# Editing a minibinder against Cofilin-2-like

Target, Cofilin-2-like: MASGVAISDEVVYHYNAIRVRQTGTEVGQRFKLVVMCLSKDQKSIVVDVENCLKVKDVGNSDVLKQILSKLPTNECRYALYDCSYASMESVKEDLVFILSAPENASLKSRMVYASSKAGLKAKMPGLKFEWQINEPADREASCLVEKLGGKVMVKSLEGIRVDQ

Starting binder: QQQQQEREFIEMFADAFEDALAEYAQEAREPYGGEDGREEDFYELEQEFERQAQWMQQLFEEFLRENEQQ

Co-folded model of the target and the binder:
């Protein structure tokens, strides 16, 4: 067993909440970003409730900057991001699993988050895309575009053209 | 005492490295979408695994250096 860190039931609940598109739920009440972190006693992965975002909280302007503002540059986080992007054929929404382990975070924190990733992903099956952020350059939109399949697949990201 | 915690941490990280290798091996074994002209897709998967493995190795090497300075 890698880190021995447990996955809280709240994480599984929020994973299902951001993944499932329920009829009758207002779009603004859907989660846009679910942030997760180690508990204070470092024994479990829990939801970072204060930094989660719903669609209503983000609006339509500079969305990528807003979701990234919830990921500290000196601490590690995991996140699920409901990414809206356009291909040649359609607008799509897909979950992106984020590991933010910045170089300014403590070494032990980065190692624990690296070690706990597999156990966390096992509780969240079906995730297609991953975005690992270690350096400031990794936070650029072009890096996310590449994770989604590159400029061949992605023509706009969160309403902003990226193929030009 | 510190040596015991250090050993436990090393074992934790070695297990995580093995998990990463197993995940890559599983992805490489699965049908890759089925298209034969996708040599670049296999290359991209291999490069992504190499980047993650190198990152984890760098973390481990940094950990060892910090513990030698004590």

All structures and outcomes here were predicted by computation, not measured.

## Design 1

Glu48Gln and Glu66Ile removed two binder charges. Glu48 had formed a salt bridge with target Lys147, and Glu66 had grazed target Leu107. With the starting binder, the first running best, as baseline, the pair sharply lowered predicted affinity. The variant could not be placed reliably on the target, and neither edit could be blamed alone.

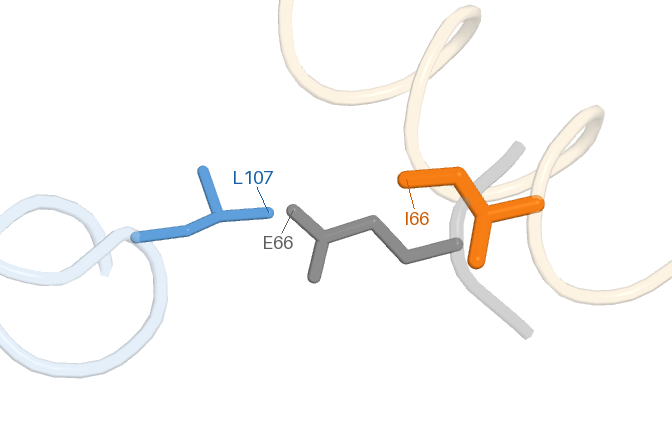
Glu66Ile near target Leu107, overlaid on the earlier pose, with the old side chain gray, the new one orange and the target blue. Throughout, dashed lines are the polar contacts of just the one model drawn; the text counts only contacts that most of the models share.

## Design 2

Asp19Glu lengthened a side chain that had brushed target Ala2 and Ala118, while Gln52Asn shortened one hydrogen-bonded to target Lys117. The complex was predicted to form less readily. No dependable binding geometry emerged to show which change in length mattered.

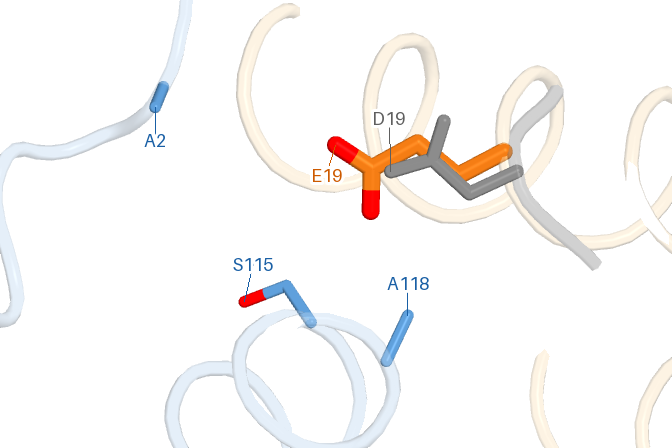
Asp19Glu with target Ala2, Ser115 and Ala118.

## Design 3

Glu62Gln neutralized a residue that had rested against target Leu107 and formed a salt bridge with target Arg110. The edit made predicted binding weaker. The new contacts were uncertain, but glutamine is close to glutamate in size, so the lost charge was the likely cause.

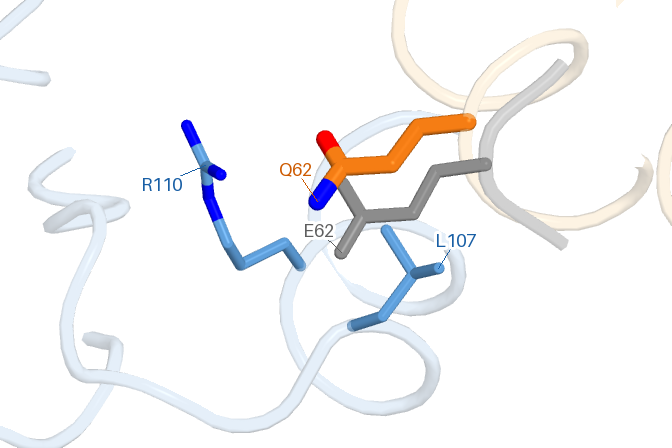
Glu62Gln with target Leu107 and Arg110.

## Design 4

Trp55Phe shrank an aromatic residue in the binder's third helix, nestled among target Leu99, Ala101, Ala114, Gln132 and Asn134. In the prediction, it appeared to compromise binding. The variant's placement was unresolved; plausibly, a single ring could not cover the surface that tryptophan had.

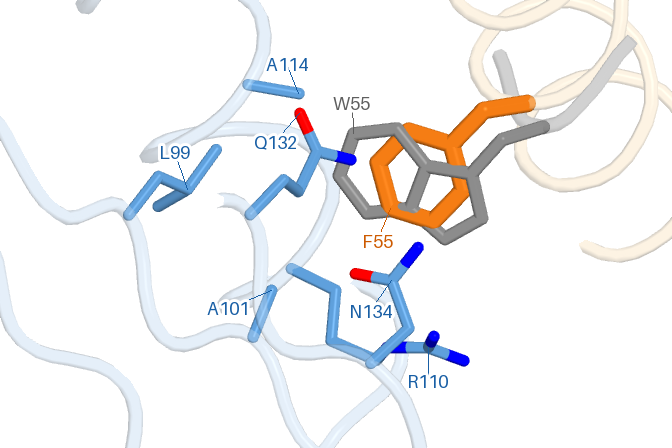
Trp55Phe with target Leu99, Ala101, Ala114, Gln132 and Asn134.

## Design 5

Ala16Ile added bulk against target Ser115, and Leu59Gln made polar a side chain lying across target Leu107, Arg110 and Met111. Of the running best and this variant, the better predicted binder was the running best, by far. No reliable pose was found. Crowding at position 16 or burial of an amide at 59 could have been responsible.

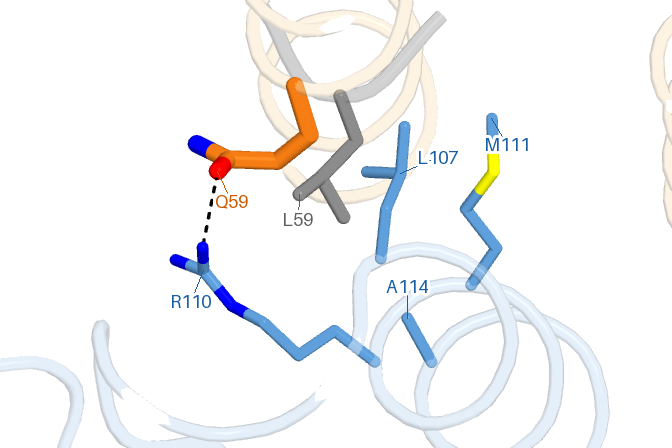
Leu59Gln with target Leu107, Arg110, Met111 and Ala114.

## Design 6

Ala16Arg, Leu59Lys and Glu62Gln came together. On the target, the alanine had met Ser115, the leucine Leu107, Arg110 and Met111, and the glutamate Leu107 and Arg110. What they produced was much weaker predicted binding, with no trustworthy pose. Glu62Gln had already hurt alone, and lysine on a greasy patch beside target Arg110 may have added to the cost.

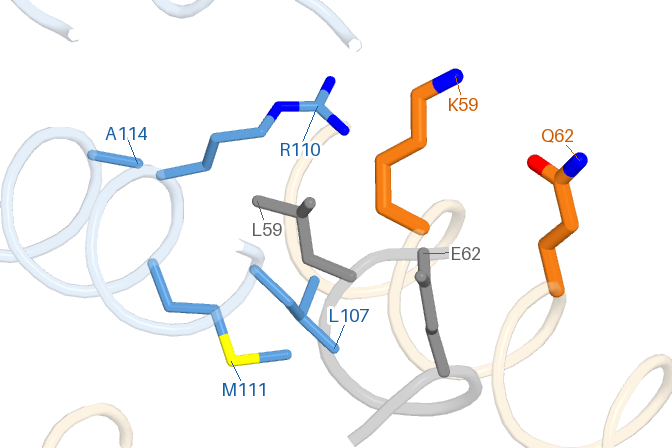
Leu59Lys and Glu62Gln with target Leu107, Arg110 and Met111.

## Design 7

Glu40Phe replaced a binder loop residue that had no lasting contact with the target. Relative to the running best, it raised predicted affinity and was carried forward.

Phe40 made no steady contact either, but nearby binder residues did. Glu35 formed a salt bridge with target Lys128 and Arg38 a hydrogen bond with target Tyr85, although Asp36 approached the like-charged target Asp94. The edit probably acted indirectly, by repositioning the loop.

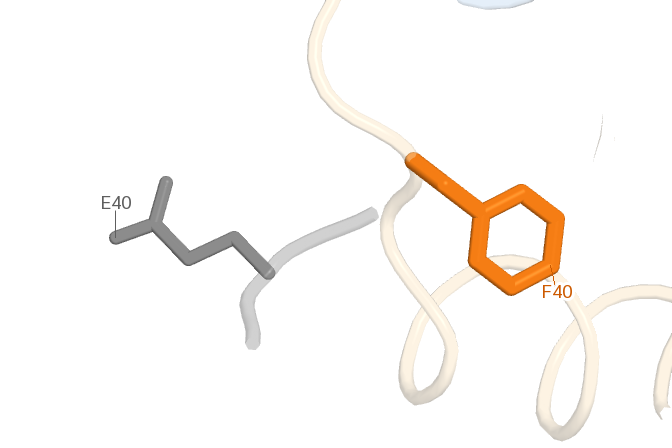
Glu40Phe, with the old binder overlaid on the new pose and no target residue near enough to draw.

## Design 8

Arg38Pro altered the same loop. The arginine had lain against target Phe129 and Met153 and hydrogen-bonded to target Tyr85 and the backbone of target Leu148. The complex was expected to form less readily.

Proline kept only the Phe129 contact, and binder Glu35 lost its salt bridge. Short and unable to donate hydrogen bonds, proline probably could not anchor the loop.

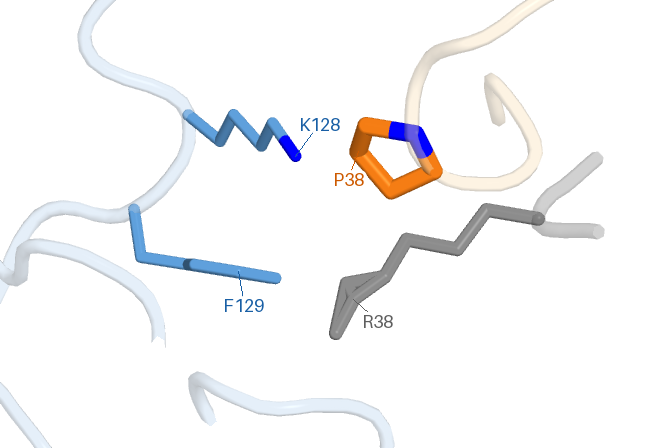
Arg38Pro with target Lys128 and Phe129, the old binder overlaid on the new pose.

## Design 9

This design combined Met12Arg, Arg38Leu and Arg51Glu. Met12 had touched target Ala2, Ser3, Val112 and Ser115; Arg38 had reached target Tyr85, Phe129, Leu148 and Met153; and Arg51 had sat near the like-charged target Lys147. The edits made modelled binding far weaker. The pose was unresolved, but burying a charge at 12 and losing hydrogen bonds at 38 were both plausible costs.

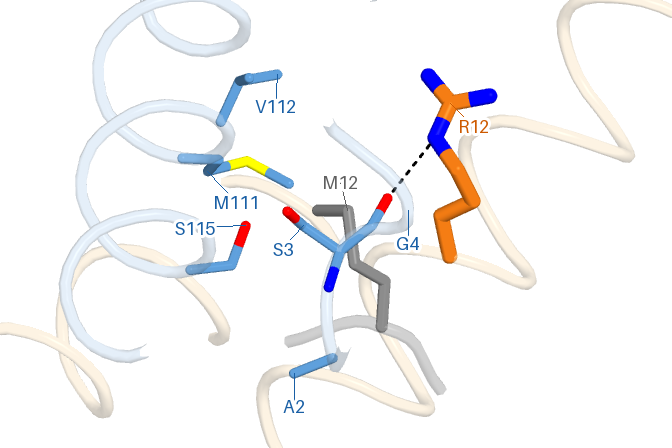
Met12Arg with target Ala2, Ser3, Val112 and Ser115.

## Design 10

Phe13Met, Gln52Asn and Trp55Leu changed residues that had, respectively, contacted target Met111, skimmed target Lys117 and covered the target patch around Leu99 and Ala114. As computed, they appeared to compromise binding severely. No convincing pose remained, perhaps because two aromatic surfaces had gone at once.

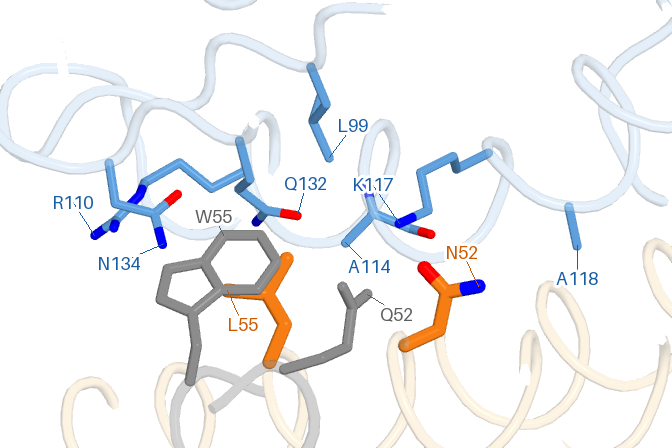
Trp55Leu and Gln52Asn with target Leu99, Ala114, Lys117 and Gln132.

## Design 11

Arg51Glu reversed a positive charge near target Lys147, and Glu66Asp shortened a side chain resting on target Leu107. Between the variant and the running best, the prediction strongly favored the running best.

Glu51 did form a salt bridge with Lys147, but binder Glu48 lost its own, and Asp66 scarcely reached Leu107. Binder Asp19 also left target Ala118. The new bridge may simply have replaced an old one while packing deteriorated.

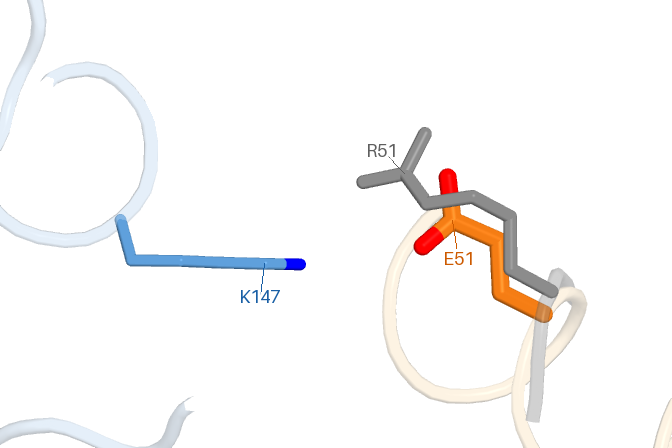
Arg51Glu with target Lys147.

## Design 12

Asp36Pro changed a second-helix residue touching target Lys92 near target Asp94, while Trp55His changed the large ring beside target Leu99 and Ala114. The result was far weaker predicted binding. The binder could not be positioned with confidence. Proline may have disturbed the helix, and histidine offers a smaller, more polar surface than tryptophan.

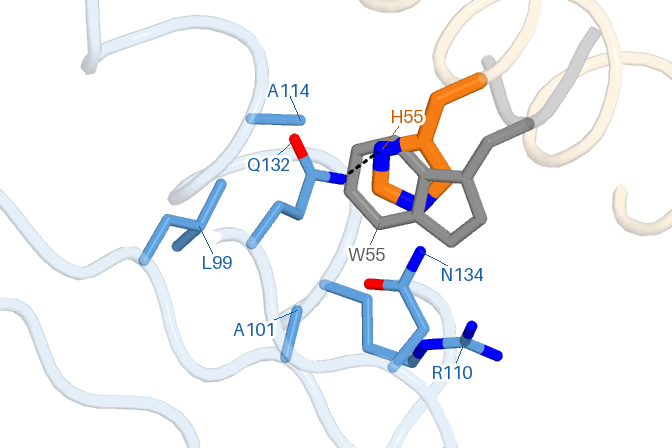
Trp55His with target Leu99, Ala101, Ala114, Gln132 and Asn134.

## Design 13

Glu27Arg reversed a first-helix charge with no steady target partner, and Phe63Tyr added a hydroxyl to a ring touching target Met111. Against the running best, the pair raised predicted affinity, and both edits were kept.

Arg27 formed a salt bridge with target Glu130, despite lying near target Lys121, and Tyr63 spread across target Leu107, Lys108 and Met111. Binder Tyr32 also met target Lys128, while binder Glu48 lost its bridge. Either edit could have supplied the gain.

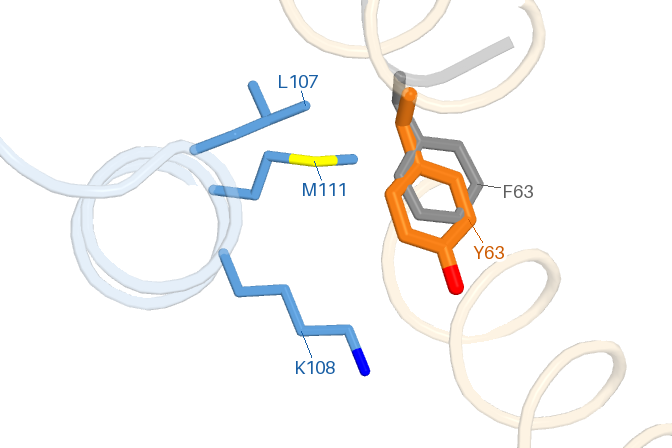
Phe63Tyr with target Leu107, Lys108 and Met111.

## Design 14

Glu23Asp shortened an acid that had lain along target Lys121 in a salt bridge, close to target Glu130. The complex was predicted to form about as readily, and the running best stood. Asp23 lost the packing but kept the bridge, suggesting that reach mattered little here while the charge remained.

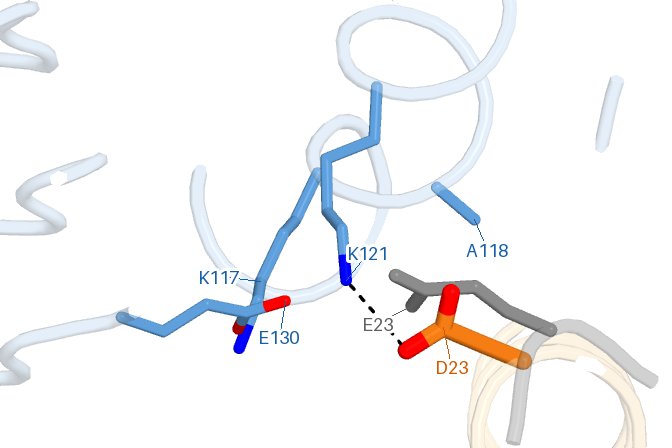
Glu23Asp with target Lys121 and Glu130.

## Design 15

Trp55Phe was tried on the updated running best, where tryptophan still touched target Leu99, Ala101, Ala114, Gln132 and Asn134. It made predicted binding weaker.

Phenylalanine retained the other partners but missed Leu99 and Ala101, and binder Phe9 and Met12 lost some contacts too. This supported the inference that the site suits the larger ring.

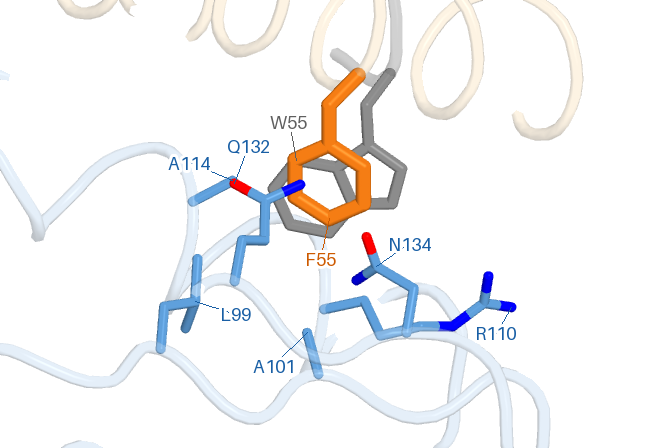
Trp55Phe with target Leu99, Ala101, Ala114, Gln132 and Asn134.

## Design 16

Gln5Glu in the first helix and Glu39Gly in the loop changed binder residues with no persistent target contact. In the model, they appeared to compromise binding.

Neither new residue engaged the target, but binder Arg27 lost its bridge to target Glu130, and binder Tyr32 left target Lys128. Glycine may have loosened the loop, though its effect was not isolated.

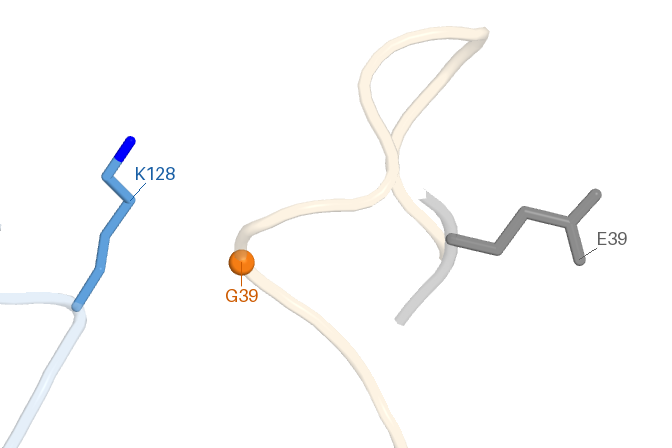
Glu39Gly near target Lys128, the old binder overlaid on the new pose.

## Design 17

Phe9Tyr was combined with Glu39Gly and Glu48Asp. Phe9 had pressed against target Lys108, Met111 and Val112, Glu39 had lacked a steady partner, and Glu48 had sat near target Glu130. Of the two designs, the running best was by far the better predicted binder.

Tyr9 lost Val112, Asp48 made no lasting contact, and binder Met12 shifted from the target's N-terminus toward its Met111 and Val112. The hydroxyl may have suited this nonpolar patch poorly, possibly compounded by a looser loop.

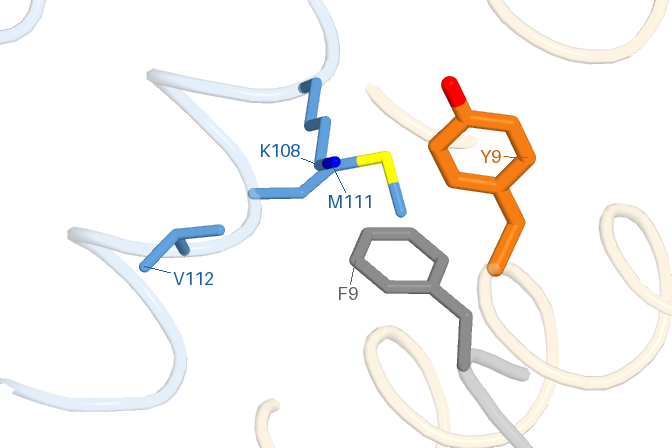
Phe9Tyr with target Lys108, Met111 and Val112.

## Design 18

Ala16Gly, Gln52Ser and Ala53Gln were made together. Ala16 had rested on target Ser115, Gln52 had only brushed target Ala114, Lys117 and Gln132, and Ala53 had made no steady contact. What they produced was tighter predicted binding, and all three were carried forward.

Gly16 and Ser52 only grazed the target, and Gln53 found no partner. Binder Met12 traded target Ala2 and Ser3 for Val112, binder Glu66 settled onto target Leu107, and binder Arg27 lost its bridge. Smaller side chains may have let the helices reseat, but the contacts did not clearly explain the gain.

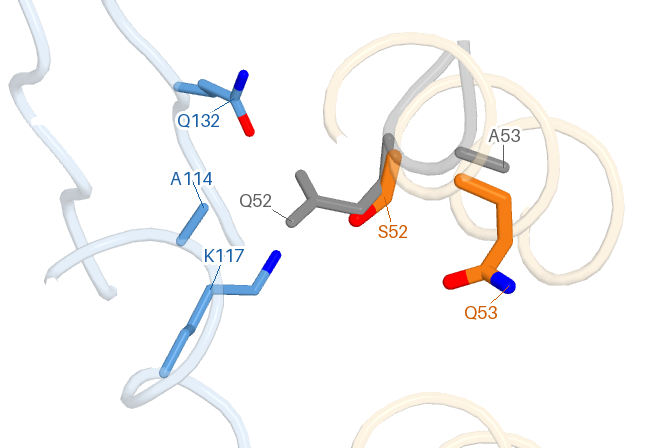
Gln52Ser and Ala53Gln with target Ala114, Lys117 and Gln132.

## Design 19

Phe9Tyr changed the ring against target Lys108 and Met111, and Arg38Pro replaced the side chain reaching target Tyr85, Phe129, Leu148 and Met153. With the running best as baseline, they greatly lowered predicted affinity.

Tyr9 exchanged target Met111 for Val112, and Pro38 held no steady contact. Proline had hurt alone before, so the lost loop anchor probably contributed.

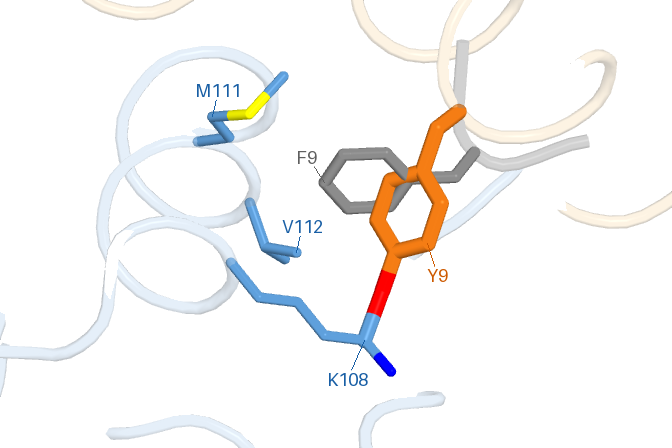
Phe9Tyr with target Lys108, Met111 and Val112.

## What the target wants from a binder

Design 18 was the overall best, with a confidently modelled interface and far better predicted binding than the start. It carried Ala16Gly, Glu27Arg, Glu40Phe, Gln52Ser, Ala53Gln and Phe63Tyr.

Final binder: QQQQQEREFIEMFADGFEDALAEYAQRAREPYGGEDGREFDFYELEQEFERSQQWMQQLFEEYLRENEQQ

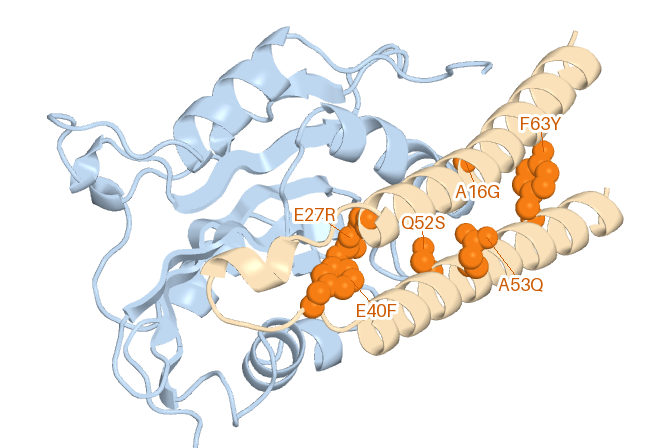
The final complex, with the target pale blue, the binder pale orange and side chains that differ from the start as orange spheres.

The predictions favored a hydrophobic face against the target's helical stretch from Leu107 to Ser115, built from binder Phe9, Met12, Phe13, Trp55, Met56, Leu59 and Tyr63. Single edits gave the clearest preferences in the binder: tryptophan's large ring at 55, arginine's reach and hydrogen bonds at 38, an acid at 62 (tested in the starting binder), and phenylalanine over glutamate at 40. Either acid served at 23, opposite target Lys121.

Small residues at binder positions 16 and 52, arginine at 27 and tyrosine at 63 were favored only in combinations. Grouped edits likewise argued, less conclusively, against charged or polar residues at 12 and 59, bulk at 16, tyrosine at 9 and glycine at 39. Overall, the predictions favored preserving the hydrophobic face and the loop anchor, while a new salt bridge was no guarantee of improvement.